Changing a minibinder against a YcfA family protein

The starting design is a helical minibinder of 93 residues, modelled against a YcfA family protein from Candidatus Peregrinibacteria. It lies across the target's strands and reaches a neighbouring helix. All structures here, and every gain, loss or tie, are computational estimates and have not been measured.

Target sequence: MIPKFPRMSSREVVTLLHEHGFHDARQRGSHLILIHPESGKHVVVPVGKKDLPIGTAKAIFRAAGIDVS

Starting binder sequence: SAERLAEALVRALVEGLEERFRAAGLSDEEARRKAAELKRQYLEFARRNPGLVIELARRFYERVRPEGLDPDTRRAMLFNMMQAELDERIAAQ

The predicted pose of the binder on its target:
Amino acid sequence: MIPKFPRMSSREVVTLLHEHGFHDARQRGSHLILIHPESGKHVVVPVGKKDLPIGTAKAIFRAAGIDVS
Amino acid sequence: SAERLAEALVRALVEGLEERFRAAGLSDEEARRKAAELKRQYLEFARRNPGLVIELARRFYERVRPEGLDPDTRRAMLFNMMQAELDERIAAQ
């Protein structure tokens, strides 16, 4: 079976961000802002989504620099 | 003017950075230093490259428009795309 890029919930995306050193900083309504303290990078995750569009998840990871690690 | 618009776009990106660093566990001094430095880098970039900042914002807005996202999610995506691009360009100095 060939794995495909999985669809991720908001919760799964936040968990992955925590694993990469991001911390919860602030929630504004339906957004959670996470920040990586050493680099100053910060990303915004729409919360409460059981199924984020793949493009949304990819943009979050790109902003977080996860592909580069 | 282009310069004022570009600066306004960047100020929206850096709004509340100090509080965000504090919430992430940095001391008052570290949060203040890091927030001030990043804000300075972004504002300097916007002043030197106002047209580019505006074009990036326009390009990213057009990219997220067709996705049928709610307004809050669209705004989050714009912030993420703008930050990623600015961080990359500043790092490439």

On the binder's second helix, Leu17, Arg20 and Phe21 cover a patch that includes the target's Ala25, Ile33, Ile35 and His42. From the third helix, Lys34 reaches the target loop at Pro37 and Glu38. The fifth helix runs along the target strand from His42 to Pro46 and meets the target helix at Thr56 and Ala63. Each variant is made from, and compared with, the best design so far, called the reference.

Of the starting design and the K34E variant, the starting design is predicted to bind better. The binder's Lys34 donates hydrogen bonds to the backbone of the target's Pro37 and Glu38, and with glutamate there, no reliable pose emerges. A carboxylate cannot donate to carbonyl oxygens and would bring negative charge close to Glu38, which may explain the loss.

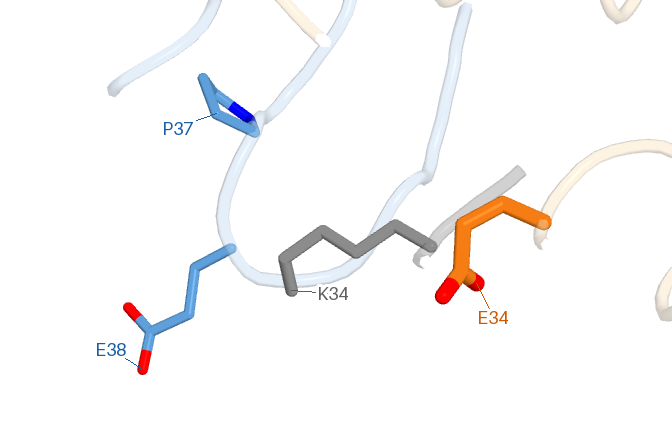
K34E beside the target's Pro37 and Glu38, with the old side chain in gray, the new one in orange and target residues in blue. Dashes in these pictures mark polar contacts in a single prediction; the discussion ignores those that don't recur across predictions.

With A24P+L69M in place, the binder is predicted to match the reference, so neither change is kept. Position 24, in the second helix, goes from grazing the target's His23, Ile35 and Pro37 to grazing Asp24. Loop position 69 brushes the target's Pro53 and Thr56 as leucine and only Thr56 as methionine. Such light contacts probably leave little to gain or lose.

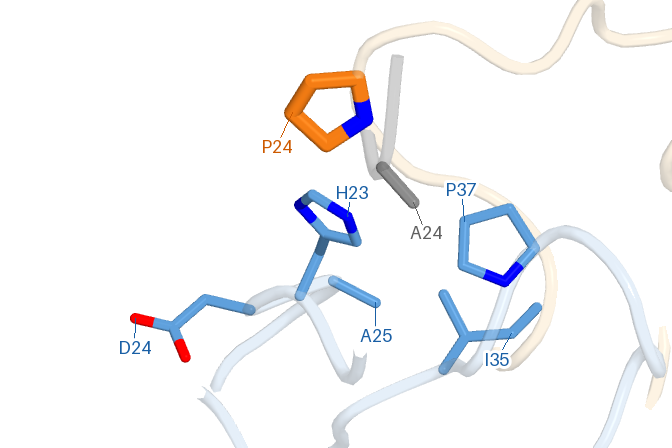
A24P with the target's His23, Asp24, Ala25, Ile35 and Pro37.

The predicted interface for E15W+N80W is worse than that of the reference. The binder's Glu15, in a loop, forms a salt bridge with the target's Arg28. Asn80, in the fifth helix, fits against the target's Val43, Val44 and Ala63 and hydrogen-bonds to the Val44 backbone. The variant cannot be placed with confidence. Tryptophan may be too large for the space at 80, though the two changes are not separated.

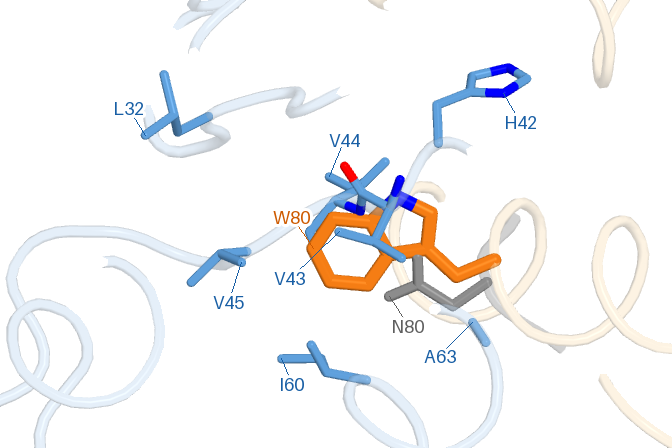
N80W, with the variant laid onto the earlier design's pose, near the target's Val43, Val44, Ile60 and Ala63.

Between T73K and the reference, the predicted advantage lies with the reference. Thr73, in the binder's fifth helix, rests on the target's Pro46, while the lysine variant has no dependable pose. A long, positive side chain may fit poorly in a spot suited to a compact one, especially with the target's Lys49 nearby.

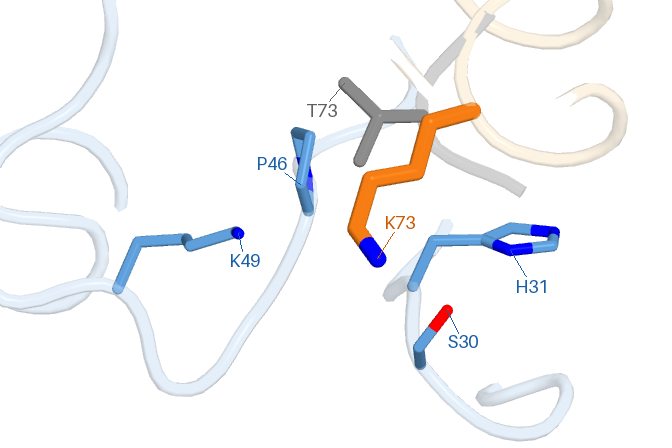
T73K with the target's Ser30, His31, Pro46 and Lys49.

With L13I+M77Q, the binder is predicted to outbind the reference by a wide margin, and this variant becomes the reference. In the first helix, Leu13 only skims the target's His42, whereas Ile13 hydrogen-bonds to it through the binder backbone. In the fifth, Met77 simply leans on the target's Thr56. Gln77 lies against Gly55 and Thr56 and hydrogen-bonds to both the backbone and side chain of Thr56.

The surrounding contacts adjust too: the binder's Thr73 moves from the target's Pro46 to Pro53 and Thr56, and its Ala24 replaces Leu26 against the target's Pro37. A polar amide plausibly suits this end of the target helix, but the gain cannot be assigned to either change alone.

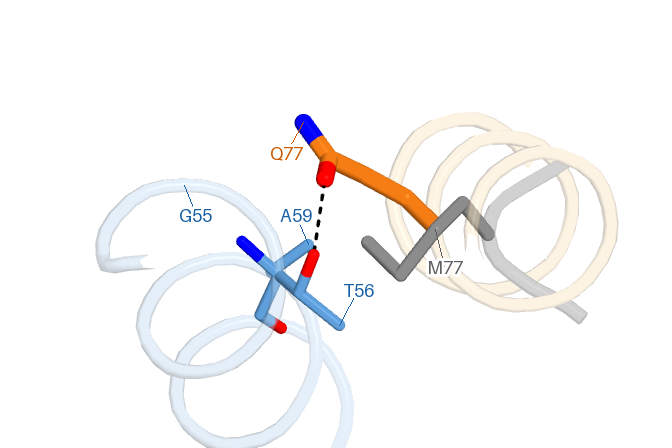
M77Q with the target's Gly55, Thr56 and Ala59.

The modelled interface for R20L is better than that of the reference, and the change is carried forward. The binder's Arg20 lies over the target's Ala25, Ile33 and Ile35 and hydrogen-bonds to His42. Leu20 gives up that bond, keeps the nonpolar contacts and also packs against Arg26 and His42. The likely benefit is that a greasy patch bordered by target arginines is now covered without adding positive charge.

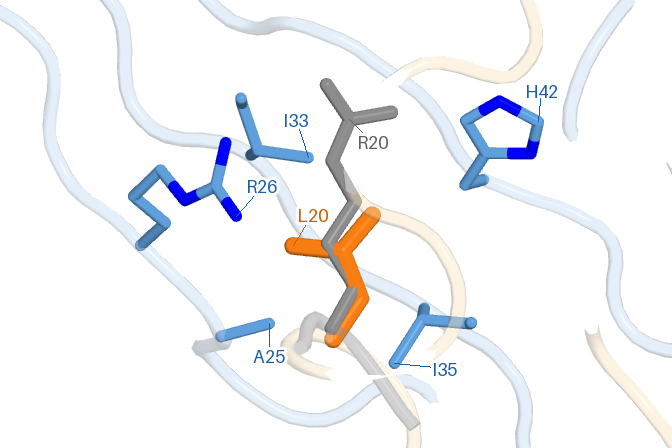
R20L with the target's Ala25, Arg26, Ile33, Ile35 and His42.

Of T73F+Q83L and the reference, the reference is by far the better predicted binder. Phe73 spreads over the target's Pro46, Lys49, Leu52 and Pro53 but leaves Thr56. Further along the fifth helix, Gln83 hydrogen-bonds to the backbone of the target's His42 and Ala63, whereas Leu83 can only rest against His42. New contacts form with the target's Lys49 and His31, but the binder's Ala76 loses His31 and Val44, and Phe79 loses His42. The ring may wedge the helix off the strand, the missing polar group at 83 may matter, or both.

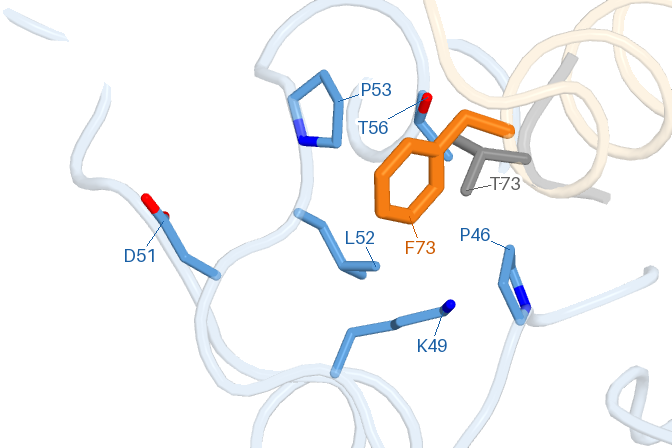
T73F with the target's Pro46, Lys49, Leu52, Pro53 and Thr56.

With D72N+Q83E, the binder is expected to fall far short of the reference. The binder's Asp72, early in the fifth helix, hydrogen-bonds to the target's Ser30 and, through its backbone, to His31. The variant yields no trustworthy pose. Glutamate at 83 has the shape of glutamine but cannot donate to backbone carbonyls and may be repelled by them. Removing the charge at 72 could also contribute.

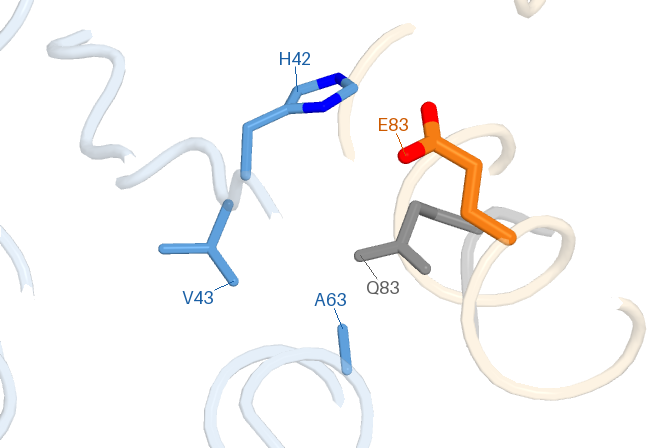
Q83E with the target's His42, Val43 and Ala63.

The predicted interface for E85D is about equal to that of the reference, which stays. Either acid at this fifth-helix position forms a salt bridge with the target's Arg62, so the pairing seems to tolerate a shorter side chain.

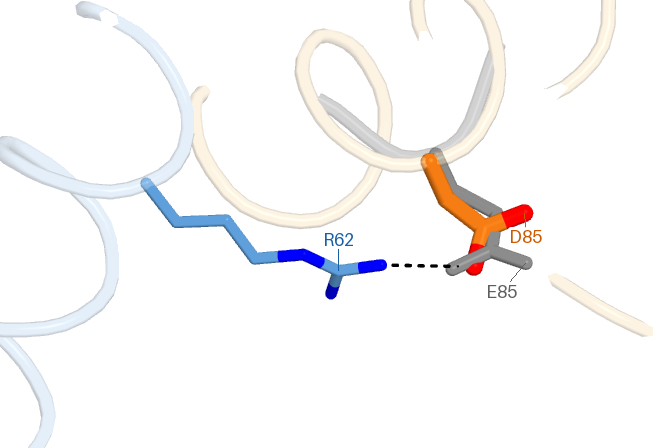
E85D with the target's Arg62.

Between G16D+Q77Y and the reference, the prediction strongly favors the reference. The binder's loop residue Gly16 hardly reaches the target's Arg26. Asp16 forms salt bridges with Arg26 and Arg28, but the binder's Glu15 loses its own bridge to Arg28. Tyr77 sits on the target's Gly55 and Ala59 and gives up all contact with Thr56. The ring may fit poorly there, or the loop may need glycine's flexibility. Either way, the new salt bridges do not rescue the variant.

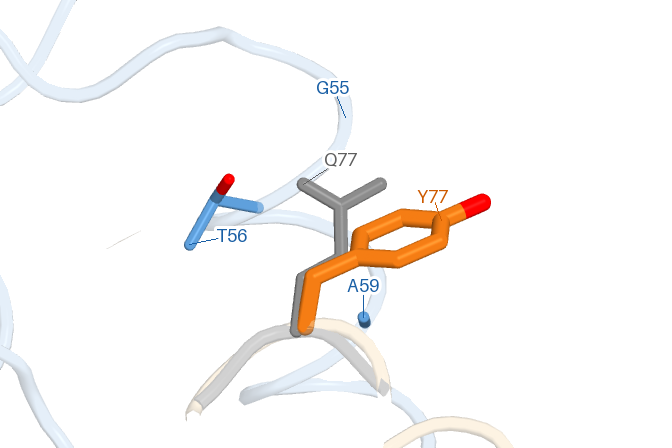
Q77Y with the target's Gly55, Thr56 and Ala59.

With N80G+E85S, the binder is predicted to underperform the reference badly. In the reference, Asn80 hydrogen-bonds to the target's Val44 backbone and packs against Ala59, Ile60 and Ala63. Gly80 only brushes His42 and Ala63, and Ser85 loses the Arg62 salt bridge without finding a steady partner. The pose shifts: the binder picks up contacts with the target's Pro37 and His31, but Ile13 loses His42, Glu15 loses Arg28 and Leu20 loses Ala25. Glycine probably leaves a gap and loosens the helix, although the lost bridge may share the blame.

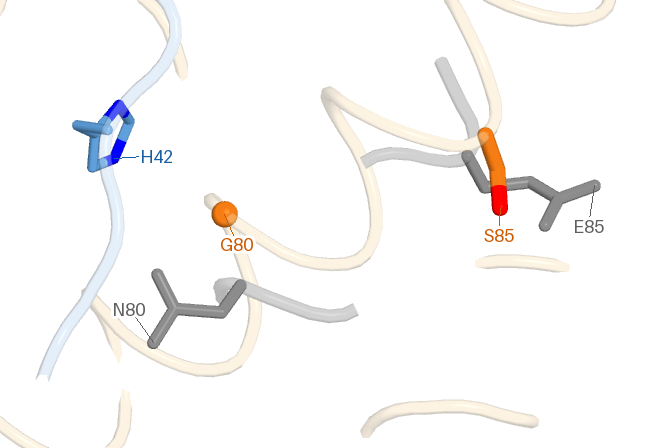
N80G+E85S near the target's His42, with the old binder laid onto the new pose.

The computed interface for R75H is on a par with that of the reference, and the change is not kept. Both side chains, in the fifth helix, make only glancing contact with the target's His31. The binder's Asp72 gains packing on the target's Ser30 and a salt bridge to Lys49 while Ala76 loses His31, with no evident net effect.

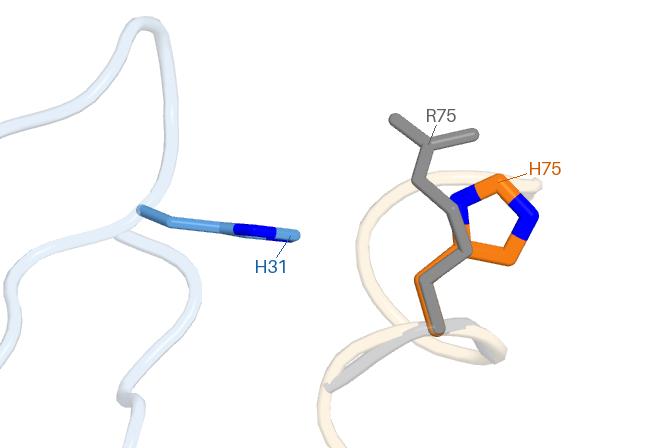
R75H with the target's His31.

Of D87E and the reference, neither is predicted to bind better, so Asp87 stays. Both acids reach from the fifth helix to form a salt bridge with the target's Lys41, whose flexibility presumably absorbs the difference in length.

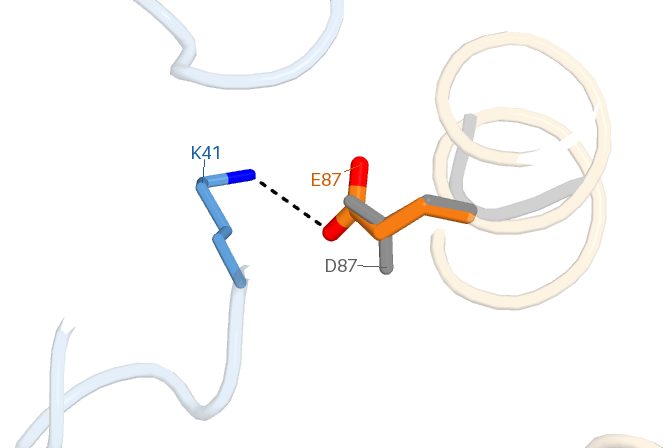
D87E with the target's Lys41.

With L20Y, the binder is expected to match the reference, and leucine is retained. Tyr20 covers the same target residues as Leu20: Ala25, Arg26, Ile33, Ile35 and His42. The patch apparently has room for an uncharged ring but offers no extra reward for it.

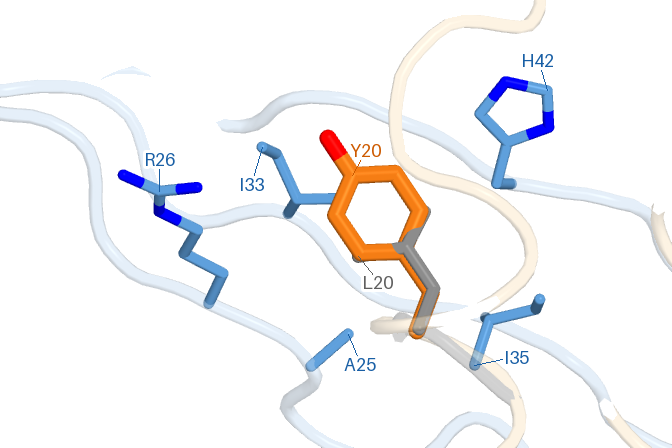
L20Y with the target's Ala25, Arg26, Ile33, Ile35 and His42.

The predicted interface for D72E is about the same as that of the reference, which is unchanged. Glu72 keeps the backbone hydrogen bond to the target's His31 and moves its side-chain bond from Ser30 to His31. This looks like an even trade.

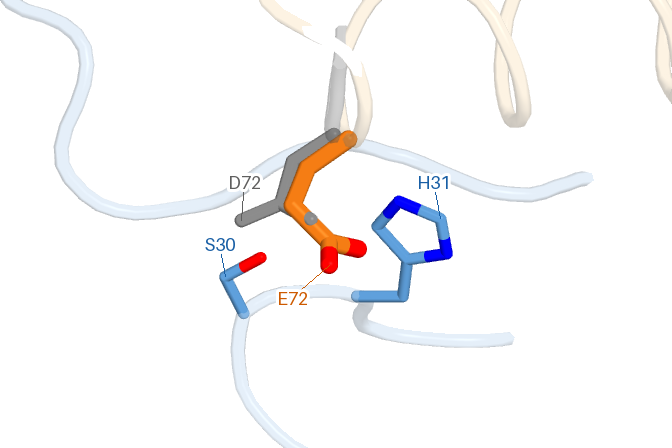
D72E with the target's Ser30 and His31.

Between E15Y+Q83K and the reference, the prediction favors neither, and the reference stays. Tyr15 packs against the target's Arg28 in place of the salt bridge, and the binder's Leu20 loses touch with Arg26. Lys83 lies against the target's His42 and Ala63 without glutamine's hydrogen bonds. Unless the changes offset each other, neither that bridge nor those bonds are essential. Lysine may serve at 83 because it is long and its positive tip is compatible with carbonyl oxygens.

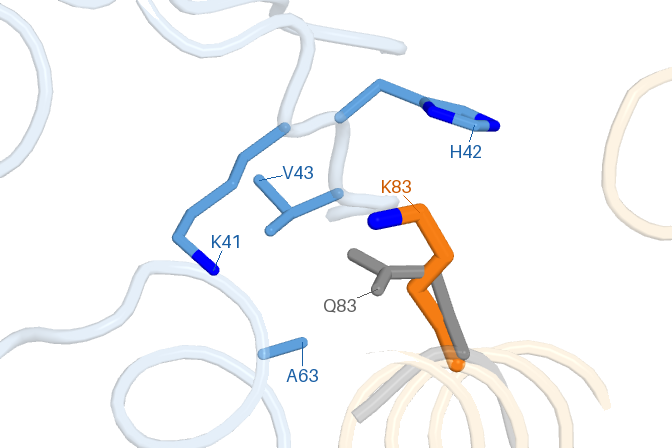
Q83K with the target's Lys41, His42, Val43 and Ala63.

With Q77K, the binder is predicted to do about as well as the reference, so glutamine stays. Lys77 keeps the packing on the target's Gly55 and Thr56 but not the hydrogen bonds, and the binder's Thr73 loses the target's Pro53. The tie suggests that a slender, polar side chain lying on this spot matters more than those particular bonds.

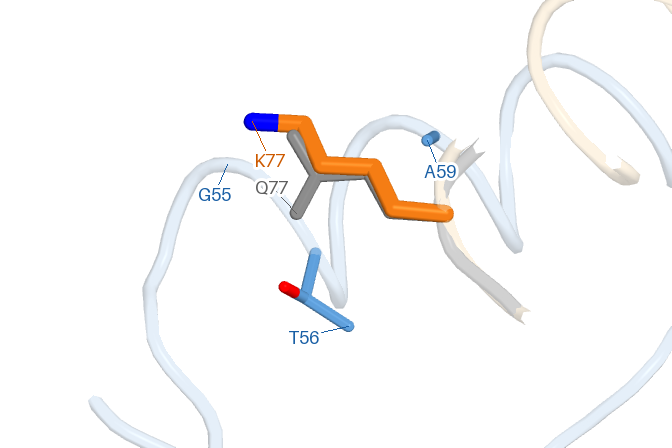
Q77K with the target's Gly55, Thr56 and Ala59.

The modelled interface for L20R+Q83A is far worse than that of the reference. Arg20 retains the target's Ala25, Ile33 and Ile35 but loses Arg26 and His42, and Ala83 scarcely reaches His42. The binder's Ala76 also loses the target's His31, and Asp87 loses its bridge to Lys41. Restoring arginine undoes an earlier gain, and the size of the drop suggests that shortening residue 83 adds a cost of its own.

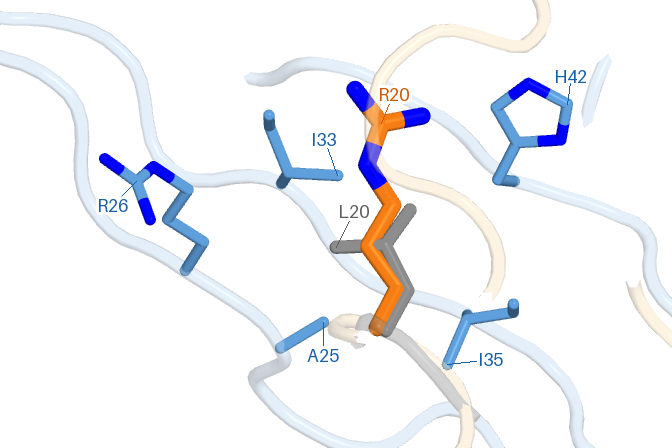
L20R with the target's Ala25, Arg26, Ile33, Ile35 and His42.

The best design overall carries L13I+R20L+M77Q. It is predicted to bind far better than the starting design, and its interface is modelled with confidence.

Final binder sequence: SAERLAEALVRAIVEGLEELFRAAGLSDEEARRKAAELKRQYLEFARRNPGLVIELARRFYERVRPEGLDPDTRRAQLFNMMQAELDERIAAQ

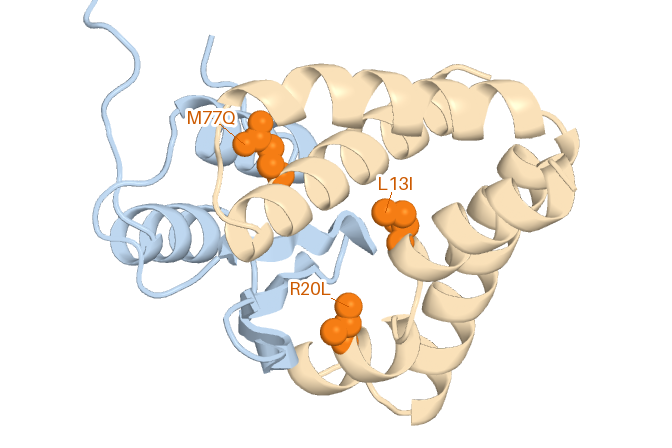
The whole final complex, with the target in pale blue, the binder in pale orange and the side chains that differ from the start as orange spheres.

The predictions favor a binder that covers the target's Ala25, Ile33, Ile35 and His42 patch with an uncharged, hydrophobic residue at position 20, where leucine or tyrosine is preferred to arginine. They favor lysine over an acid at binder position 34, facing the backbone of the target's Pro37 and Glu38. Against the target's Gly55 and Thr56, they favor glutamine or lysine at 77, in a binder that also has Ile13 beside the target's His42.

Along the rest of the fifth helix, the favored residues are a compact threonine at 73, asparagine at 80 against the target's Val44 backbone, and a long glutamine or lysine at 83 between the target's His42 and Ala63. Either acid serves at binder positions 72, 85 and 87, facing the target's His31, Arg62 and Lys41 respectively. The changes to avoid are lysine at 73 and, on the weaker evidence of paired changes, rings at 73, 77 or 80, glycine at 80, aspartate at 16, and alanine, leucine or glutamate at 83.